The target is the surface-adhesin protein E-like domain-containing protein from Cedecea neteri.

Target sequence: MKRALILSVLLLLSGCAKPVKQPEPRPTGMIKIMEDKDVTTYISMLSVALYQGNPHLRQFYLINNYVKPSLMSEKENLFVRSSRAINVVNCERPERSVFDRVYLSELYGEGKVVAKKDPIGQWQTFPQDSVAGLIQKMVCAIDPALLKDASLKETRKAWMD

Starting binder sequence: MSIKEKILEKLEKLIEESDNPIEKKMLTTKYDFVKKNDPSVIGDFKDVDGTVDYGEIKELLSQ

Co-folded model of the target and the binder:
Amino acid sequence: MKRALILSVLLLLSGCAKPVKQPEPRPTGMIKIMEDKDVTTYISMLSVALYQGNPHLRQFYLINNYVKPSLMSEKENLFVRSSRAINVVNCERPERSVFDRVYLSELYGEGKVVAKKDPIGQWQTFPQDSVAGLIQKMVCAIDPALLKDASLKETRKAWMD
Amino acid sequence: MSIKEKILEKLEKLIEESDNPIEKKMLTTKYDFVKKNDPSVIGDFKDVDGTVDYGEIKELLSQ
């Protein structure tokens, strides 16, 4: 039992190290949702949690990597390369809320926070046969007993780093 | 091989290689979704709003 747990942890860490030759390797638990000519969107599997302890509400990060960086300050050579936003999805209705969006200087939501946009966080509906519908199915398929409560301070601090 | 079949083949490999049960469940859910749907619908990413907010950053900072 302990040996199997150690091997599982080592495999996860080794998986992170495998794409070392890419300029910015994909962090562990980043599942690609969509990709087009401008943006690649990931869901952070490690970020999935219960919103306010409600097993029907799933909170998670969506991360957007931009193909073309946006210059924010030429003087400081400061670019936006990615964004990260908190999403909450209702598992019982096709509705989603987005808040606490930050724009970052590195891919995968890393680096310096260069801008923030805090949407009002209104519930917005979506078609079930859409990318938002796929995201809902993915996060709602997880047994809620496996998920932590997003209101825990530890969960909130992790996304600020 | 079609685009749909290429996506499904890659997902099968990712599912097999994963040791995390949450990751396996999420990837399997994506696999089932891709299998049941038209790839052109799956490829429409605008409803996750990353592209829309990109233009708004430039406008906010130009003020």

All structures here are computed models of the binder with its target, and all binding outcomes are predictions rather than measurements.

## Candidate 1

For the binder substitutions Lys25→Gln, Phe45→Met and Asp49→Tyr, the prediction is a decrease in binding. Gln25 adds a hydrogen bond to the backbone of target Ala141, and the new methionine still lies against target Met34 and Val131. Tyr49, however, trades a salt bridge with target Arg96 for packing, and binder Lys30 loses contact with target Met138. These losses may outweigh the gains. The starting design remains the running best.

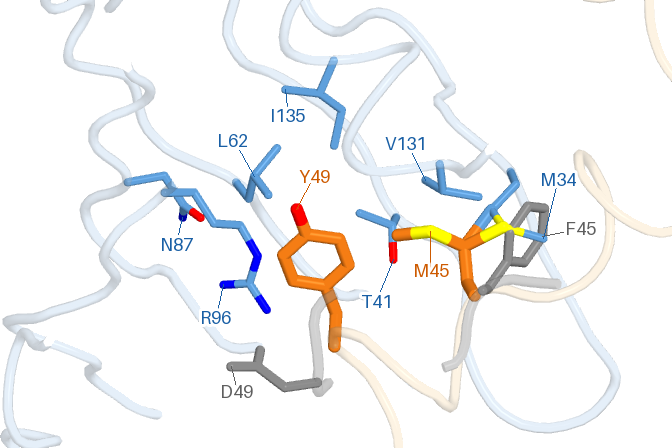
Asp49→Tyr and Phe45→Met near target Met34, Arg96 and Val131, with old side chains gray, new ones orange and target residues blue. Only one of the repeated predictions is pictured each time, with dashes for its possible hydrogen bonds; the text goes by what most predictions agree on, which may be fewer bonds.

## Candidate 2

With Phe45→Tyr, Ile57→Glu and Leu61→Met in place, the binder is predicted to engage the target about as well as the running best. Tyr45 keeps the aromatic contacts with target Met34 and Val131. Glu57 gives up target Met72, while Met61 holds it and reaches target Val80. Binder Tyr54 loses its contacts at little apparent cost. Nothing is carried forward.

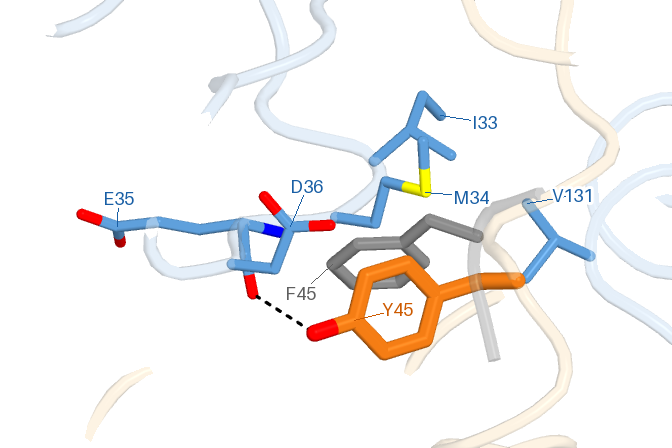
Phe45→Tyr beside target Met34 and Val131.

## Candidate 3

Set against the running best, Thr29→Ala, Asn37→Arg and Ile57→Asn give better computed binding. Arg37 forms a salt bridge with target Asp129, which the shorter, neutral asparagine only grazed. The small Ala29 stays against target Met138, and binder Lys30 gains a hydrogen bond to the backbone of target Ile33. Asn57 no longer contacts target Met72 or Tyr103, so that packing seems dispensable. The credit cannot be divided, and all three substitutions enter the new running best.

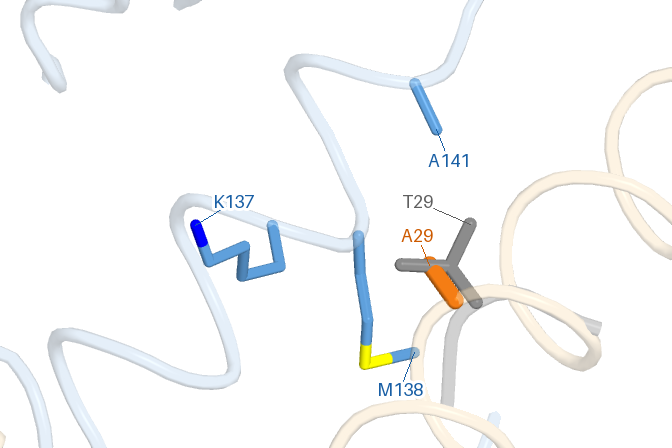
Thr29→Ala beside target Lys137, Met138 and Ala141.

## Candidate 4

Ile22→Leu, Phe33→Met and Asp49→Asn make what is predicted to be a far worse binder. Leu22 keeps the same partners, but Met33 loses target Lys137, and neutral Asn49 drops the salt bridge that Asp49 makes with target Arg101 in the running best. The binder shifts, and its Lys30 loses the bond to target Ile33. A flexible methionine may brace the target's helix less well than a flat ring.

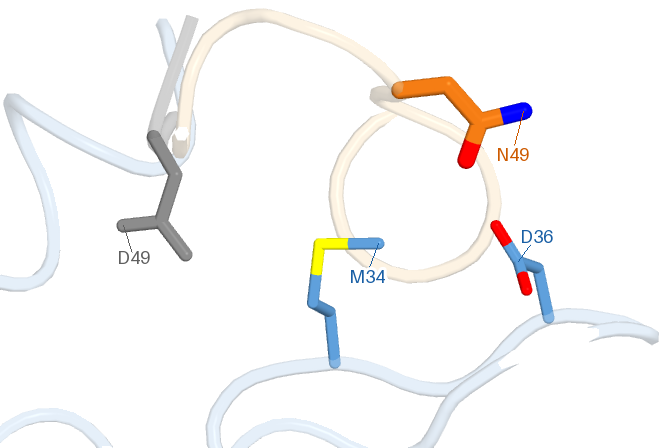
Asp49→Asn near target Met34 and Asp36, with the old binder laid onto the new pose.

## Candidate 5

The Asn20→Asp, Gly55→Phe, Leu60→Phe mutant is expected to bind much as the running best does. Asp20 still touches target Met45. Both new rings, in the binder's fourth helix, find hydrophobic partners, including target Val80 for Phe55 and target Met72 for Phe60. Meanwhile the binder shifts, and its Phe45 loses target Met34. Extra packing in one place may simply offset losses in another, and the running best stands.

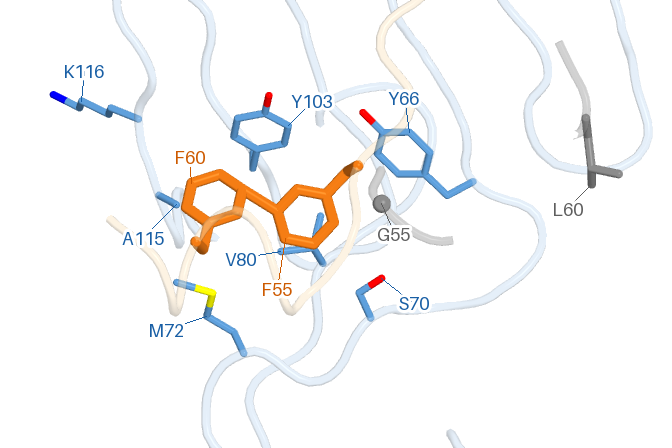
Leu60→Phe and Gly55→Phe near target Tyr66, Met72, Val80 and Tyr103, with the old binder laid onto the new pose.

## Candidate 6

For Lys30→Phe, Phe45→Ile and Leu60→Phe, the prediction is a large drop in binding, with no reliable placement of the binder. Lys30, in the second helix, normally lays its chain against target Leu134 and Met138 and hydrogen-bonds to the backbone of target Lys32 and Ile33. A phenyl ring cannot make those bonds. Phe60 was tolerated in candidate 5, so suspicion falls on the other substitutions.

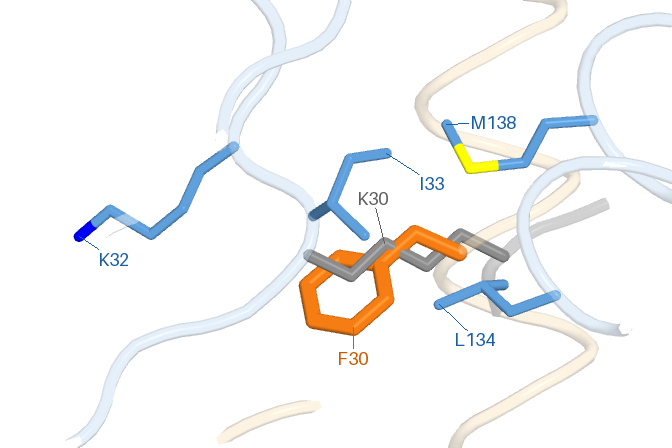
Lys30→Phe near target Lys32, Ile33, Leu134 and Met138, with the variant laid onto the earlier design's pose.

## Candidate 7

With Met26→Leu, Phe33→Tyr and Lys46→Tyr, the target is predicted to be engaged far less well, and the modelled arrangement is uncertain. Met26 normally fills a hydrophobic pocket of target Ile31, Ile43, Met45, Met138 and Ile142, which branched leucine may fit poorly. Tyr33 adds a hydroxyl to a ring that lay against the target's helix. Lys46 had only marginal contact to lose.

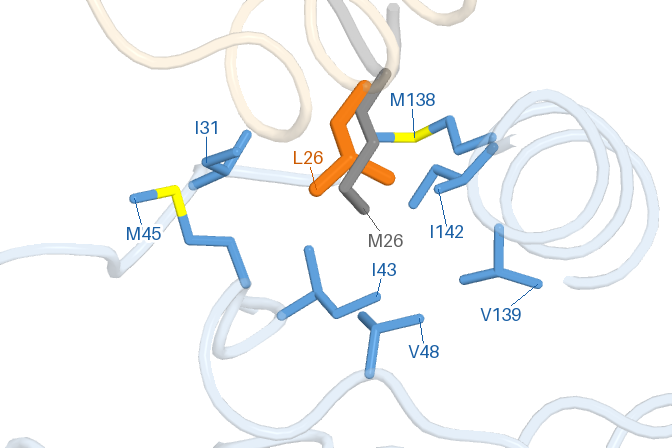
Met26→Leu among target Ile31, Ile43, Met45, Met138 and Ile142.

## Candidate 8

Compared with the running best, Asn20→Glu, Ala29→Met and Phe33→Met are computed to bind far worse. No dependable complex emerges, so only the old contacts offer clues. Asn20 touched target Met45, Ala29 faced target Met138, and Phe33 covered target Gly133, Leu134 and Lys137. Enlarging Ala29 while removing the nearby ring could spoil the fit between the two helices.

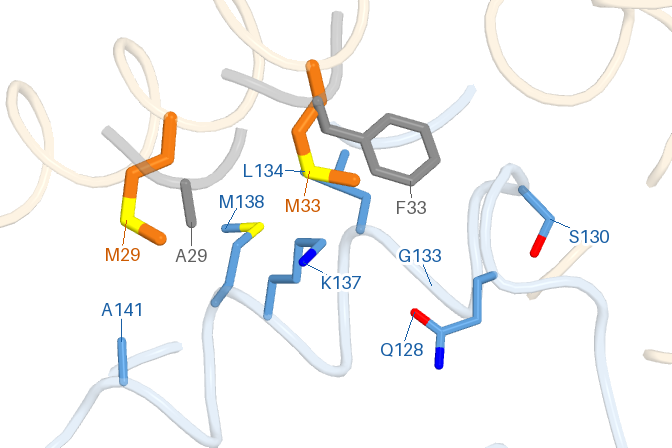
Phe33→Met and Ala29→Met near target Gly133, Leu134, Lys137 and Met138.

## Candidate 9

Ile22→Val, Asp49→Met and Val52→Asn amount to a roughly neutral change in predicted binding. Val22, branched near the backbone like isoleucine, keeps target Met45 and Ile142 but not Leu146. Met49 packs against target Val131 and Ile135, while Asn52 loses target Tyr66. As the binder shifts, its Asp53 takes over the salt bridge to target Arg101, so Asp49 looks replaceable. The running best is unchanged.

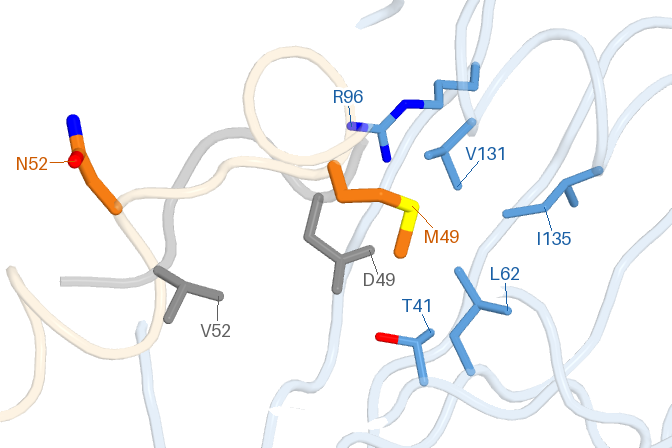
Asp49→Met and Val52→Asn near target Val131 and Ile135, with the old binder laid onto the new pose.

## Candidate 10

The Met26→Lys, Ile42→Pro, Tyr54→Lys mutant is expected to bind far less tightly, and the model cannot position it with confidence. Lys26 would bury a charge in the oily pocket around target Ile31 and Met138, which is usually costly. Pro42 could also distort the binder's third helix, and Lys54 removes a ring that touched target Tyr66.

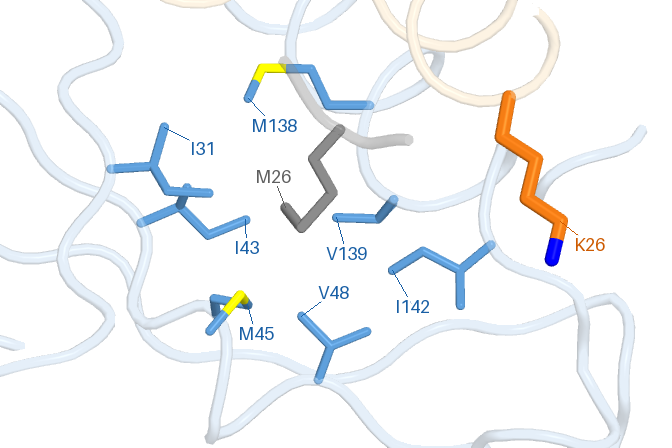
Met26→Lys among target Ile31, Ile43, Met138 and Ile142, with the variant laid onto the earlier design's pose.

## Candidate 11

For Glu23→Tyr, Lys30→Thr and Leu60→Arg, predicted binding falls steeply, with no trustworthy docked structure. Threonine is probably too short to cross target Leu134 and Met138 and reach the backbone of target Lys32 as Lys30 does. Tyr23 adds bulk where glutamate lay against target Met45, and may share the blame. Leu60 had no stable contact.

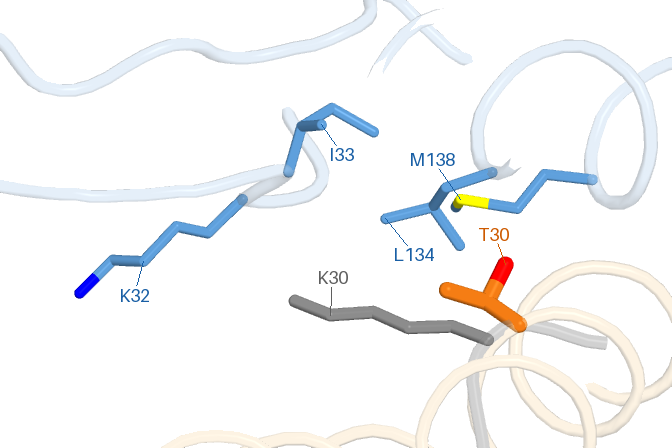
Lys30→Thr near target Lys32, Leu134 and Met138, with the variant laid onto the earlier design's pose.

## Candidate 12

With Asp32→Glu, Phe45→Ile and Lys46→Leu, the target is predicted to be engaged better than by the running best. The binder shifts, and Ile45, in a loop, leaves target Met34 to sit against target Asp129, Ser130 and Val131. Leu46 only brushes target Met34, Glu32 has no lasting contact, and Asp49 loses its salt bridge. The compact isoleucine may nestle more closely, though its effect is not isolated. All three pass into the new running best. Ile45 also appeared in candidate 6, which now points more strongly to Lys30→Phe there.

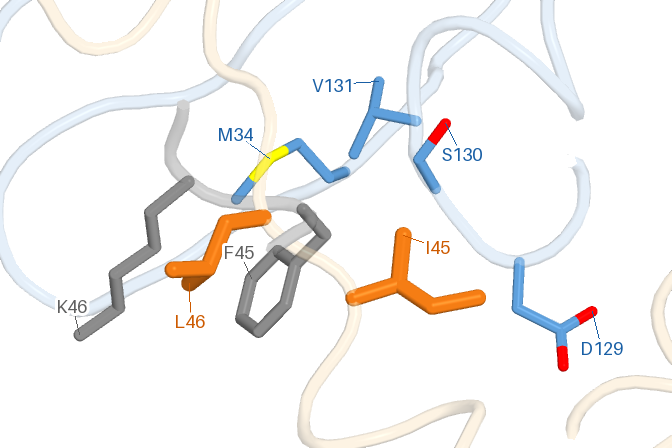
Phe45→Ile and Lys46→Leu near target Met34, Asp129, Ser130 and Val131, with the old binder laid onto the new pose.

## Candidate 13

Against the new running best, Val41→Thr, Asp47→Thr and Gly50→Asp give worse computed binding. Thr47 picks up target Met34, but Thr41 loses valine's contact with target Asp129, and Asp50 finds no partner. In the shifted complex, binder Ile45 leaves target Asp129 and Ser130. A looser hold on this target loop is a plausible cause.

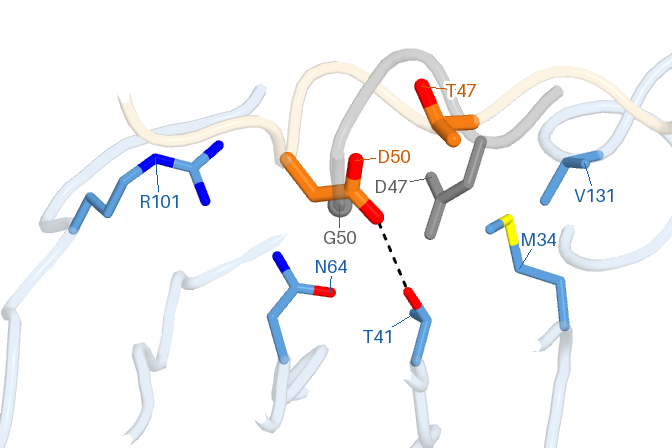
Asp47→Thr and Gly50→Asp near target Met34, Arg101 and Val131.

## Candidate 14

Glu23→Gln, Ala29→Lys and Phe33→Ile yield a far poorer predicted binder, whose position on the target is unresolved. Gln23 removes a charge beside target Met45. Lys29 puts a long, positive side chain where alanine met target Met138, close to the positive target Lys137. Ile33 lacks the flat face that phenylalanine presents to target Gly133 and Leu134. Any of these could contribute.

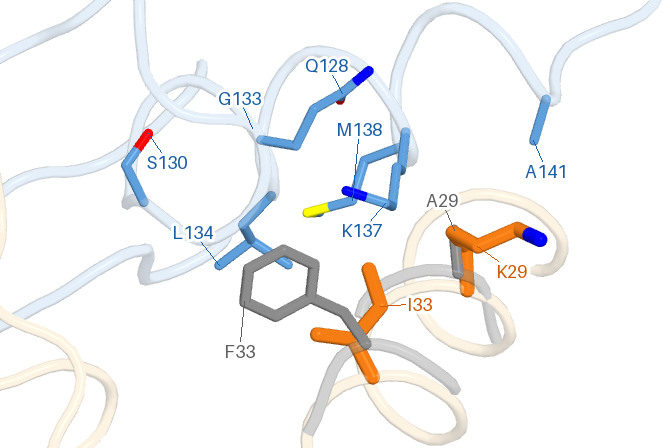
Phe33→Ile and Ala29→Lys near target Gly133, Leu134, Lys137 and Met138.

## Candidate 15

The Ala29→Ser, Leu46→Ile, Thr51→Val mutant is expected to bind less tightly than the running best. Ser29 keeps target Met138 and adds a hydrogen bond to the backbone of target Lys137. Ile46 remains at the margin, and Val51 stays clear of the target. The binder shifts and even gains contacts, so the contacts do not explain the decline.

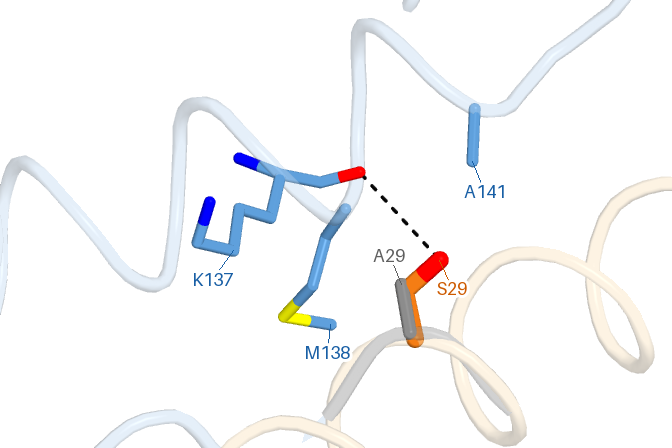
Ala29→Ser beside target Lys137, Met138 and Ala141.

## Candidate 16

For Phe33→Trp, Ile45→Ser and Asp49→Ala, the prediction is weaker binding. The binder shifts, and the larger Trp33 keeps target Leu134 but exchanges target Gly133 for Asp129. Small, polar Ser45 scarcely reaches target Val131, so lost hydrophobic packing is a likely contributor. Position 49 has no steady partner before or after.

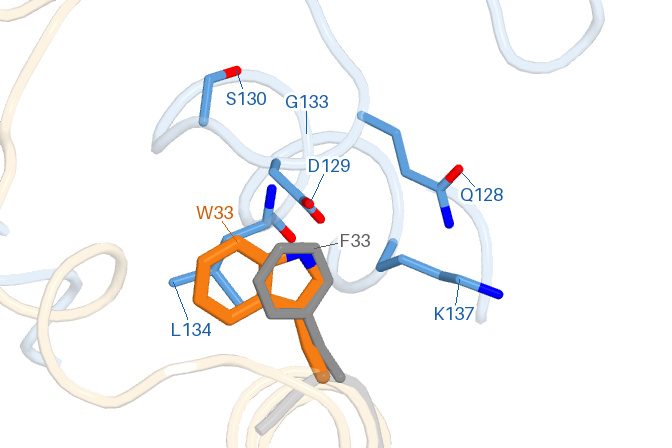
Phe33→Trp near target Asp129, Gly133 and Leu134.

## Candidate 17

With Met26→Leu, Ala29→Pro and Leu46→Lys, modelled engagement of the target is far worse. Leu26 stays in the pocket but swaps target Ile43 for Val139, and Lys46 makes no stable contact. Pro29 touches target Lys137 and Met138, but lacks the backbone hydrogen that a helix relies on. The binder shifts, and its Asn20, Lys30 and Val41 all lose contacts, suggesting a disturbance across the interface.

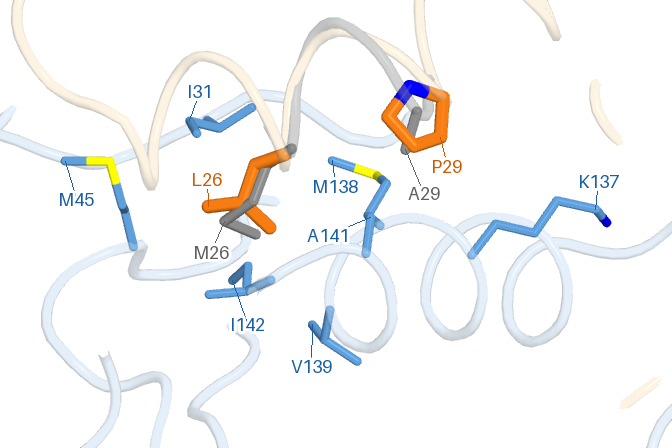
Met26→Leu and Ala29→Pro near target Ile31, Lys137, Met138 and Ile142.

## Candidate 18

Relative to the running best, Ile22→Leu, Ala29→Tyr and Leu61→Met are computed to bind far worse. Tyr29 spreads over target Lys137, Met138 and Ala141, and Met61 packs against target Met72 and Val80. Yet the binder moves: its Asn20, Leu22 and Glu23 all leave target Met45, and its Met26 loses target Ile43. The bulky tyrosine may lever the second helix out of its seat, though Leu22 also featured in the poor prediction for candidate 4.

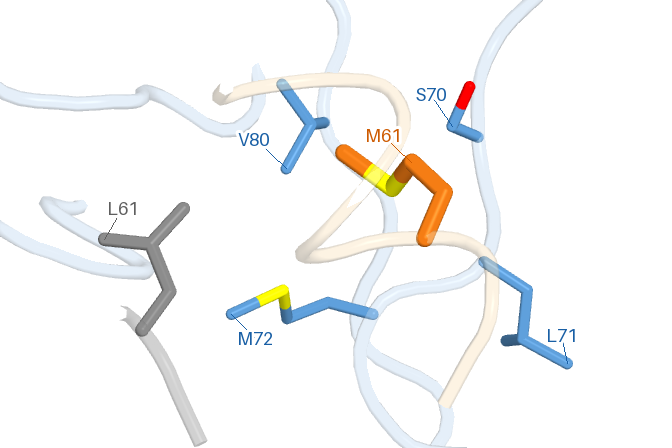
Leu61→Met near target Ser70, Met72 and Val80, with the old binder laid onto the new pose.

## Candidate 19

Ile22→Thr, Glu23→Asp and Leu27→Thr give a far weaker predicted binder that the model cannot place reliably. Thr22 resembles the tolerated valine in shape but brings a hydroxyl to the hydrophobic target Met45, Ile142 and Leu146. Asp23 shortens another contact with target Met45, and Thr27 replaces a leucine that skimmed target Ile31. All three new residues also favor helices less, which may compound the damage.

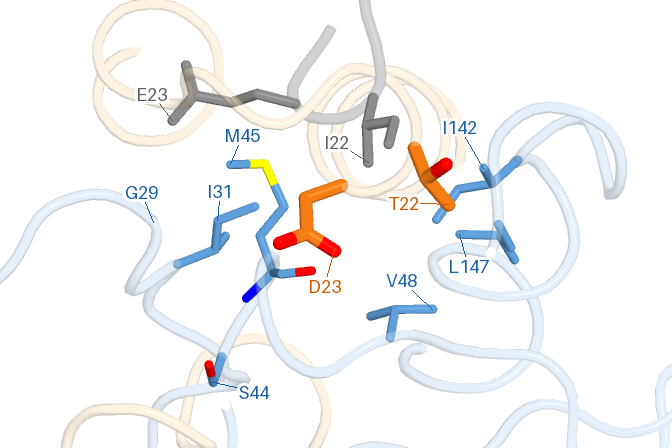
Ile22→Thr and Glu23→Asp near target Ile31, Met45 and Ile142, with the variant laid onto the earlier design's pose.

## What the predictions favor

The best design overall is candidate 12, which carries Thr29→Ala, Asp32→Glu, Asn37→Arg, Phe45→Ile, Lys46→Leu and Ile57→Asn. It is predicted to bind better than the starting design, and its interface is modelled with confidence.

Final binder sequence: MSIKEKILEKLEKLIEESDNPIEKKMLTAKYEFVKKRDPSVIGDILDVDGTVDYGENKELLSQ

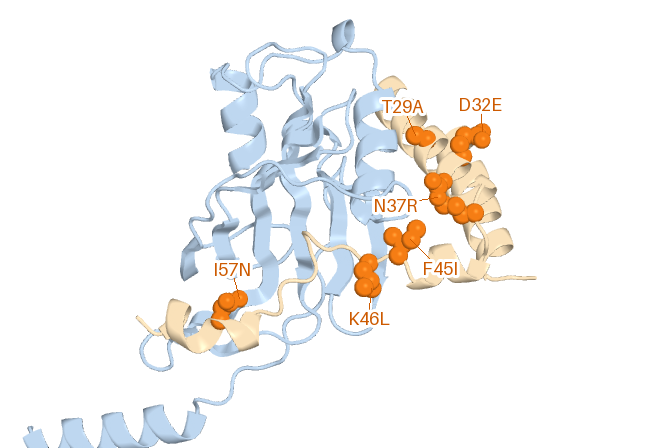
The final complex, with the target pale blue, the binder pale orange and side chains that differ from the start as orange spheres.

Substitutions always came in groups, so these preferences are inferences. The binder's second helix carries most of the interface. The predictions favor isoleucine or valine at position 22, against target Met45 and Ile142, with Glu23 alongside and unbranched Met26 in the hydrophobic pocket. They favor a small alanine at 29 facing target Met138, a long lysine at 30 reaching the backbone of target Lys32, and phenylalanine at 33 over target Gly133 and Leu134.

At the target loop around Asp129, the favored combination is arginine at 37 for a salt bridge, valine at 41, and a hydrophobic residue at 45, preferably isoleucine, against target Val131. The binder's Asp49 salt bridge appears optional, and extra packing from its fourth helix brings no clear predicted gain.

The predictions argue against polar or charged side chains at 22 and 26, leucine at either, bulk or proline at 29, and serine at 45. They also argue against replacing Lys30 or Phe33, and against gaining peripheral contacts at the expense of the second helix's fit.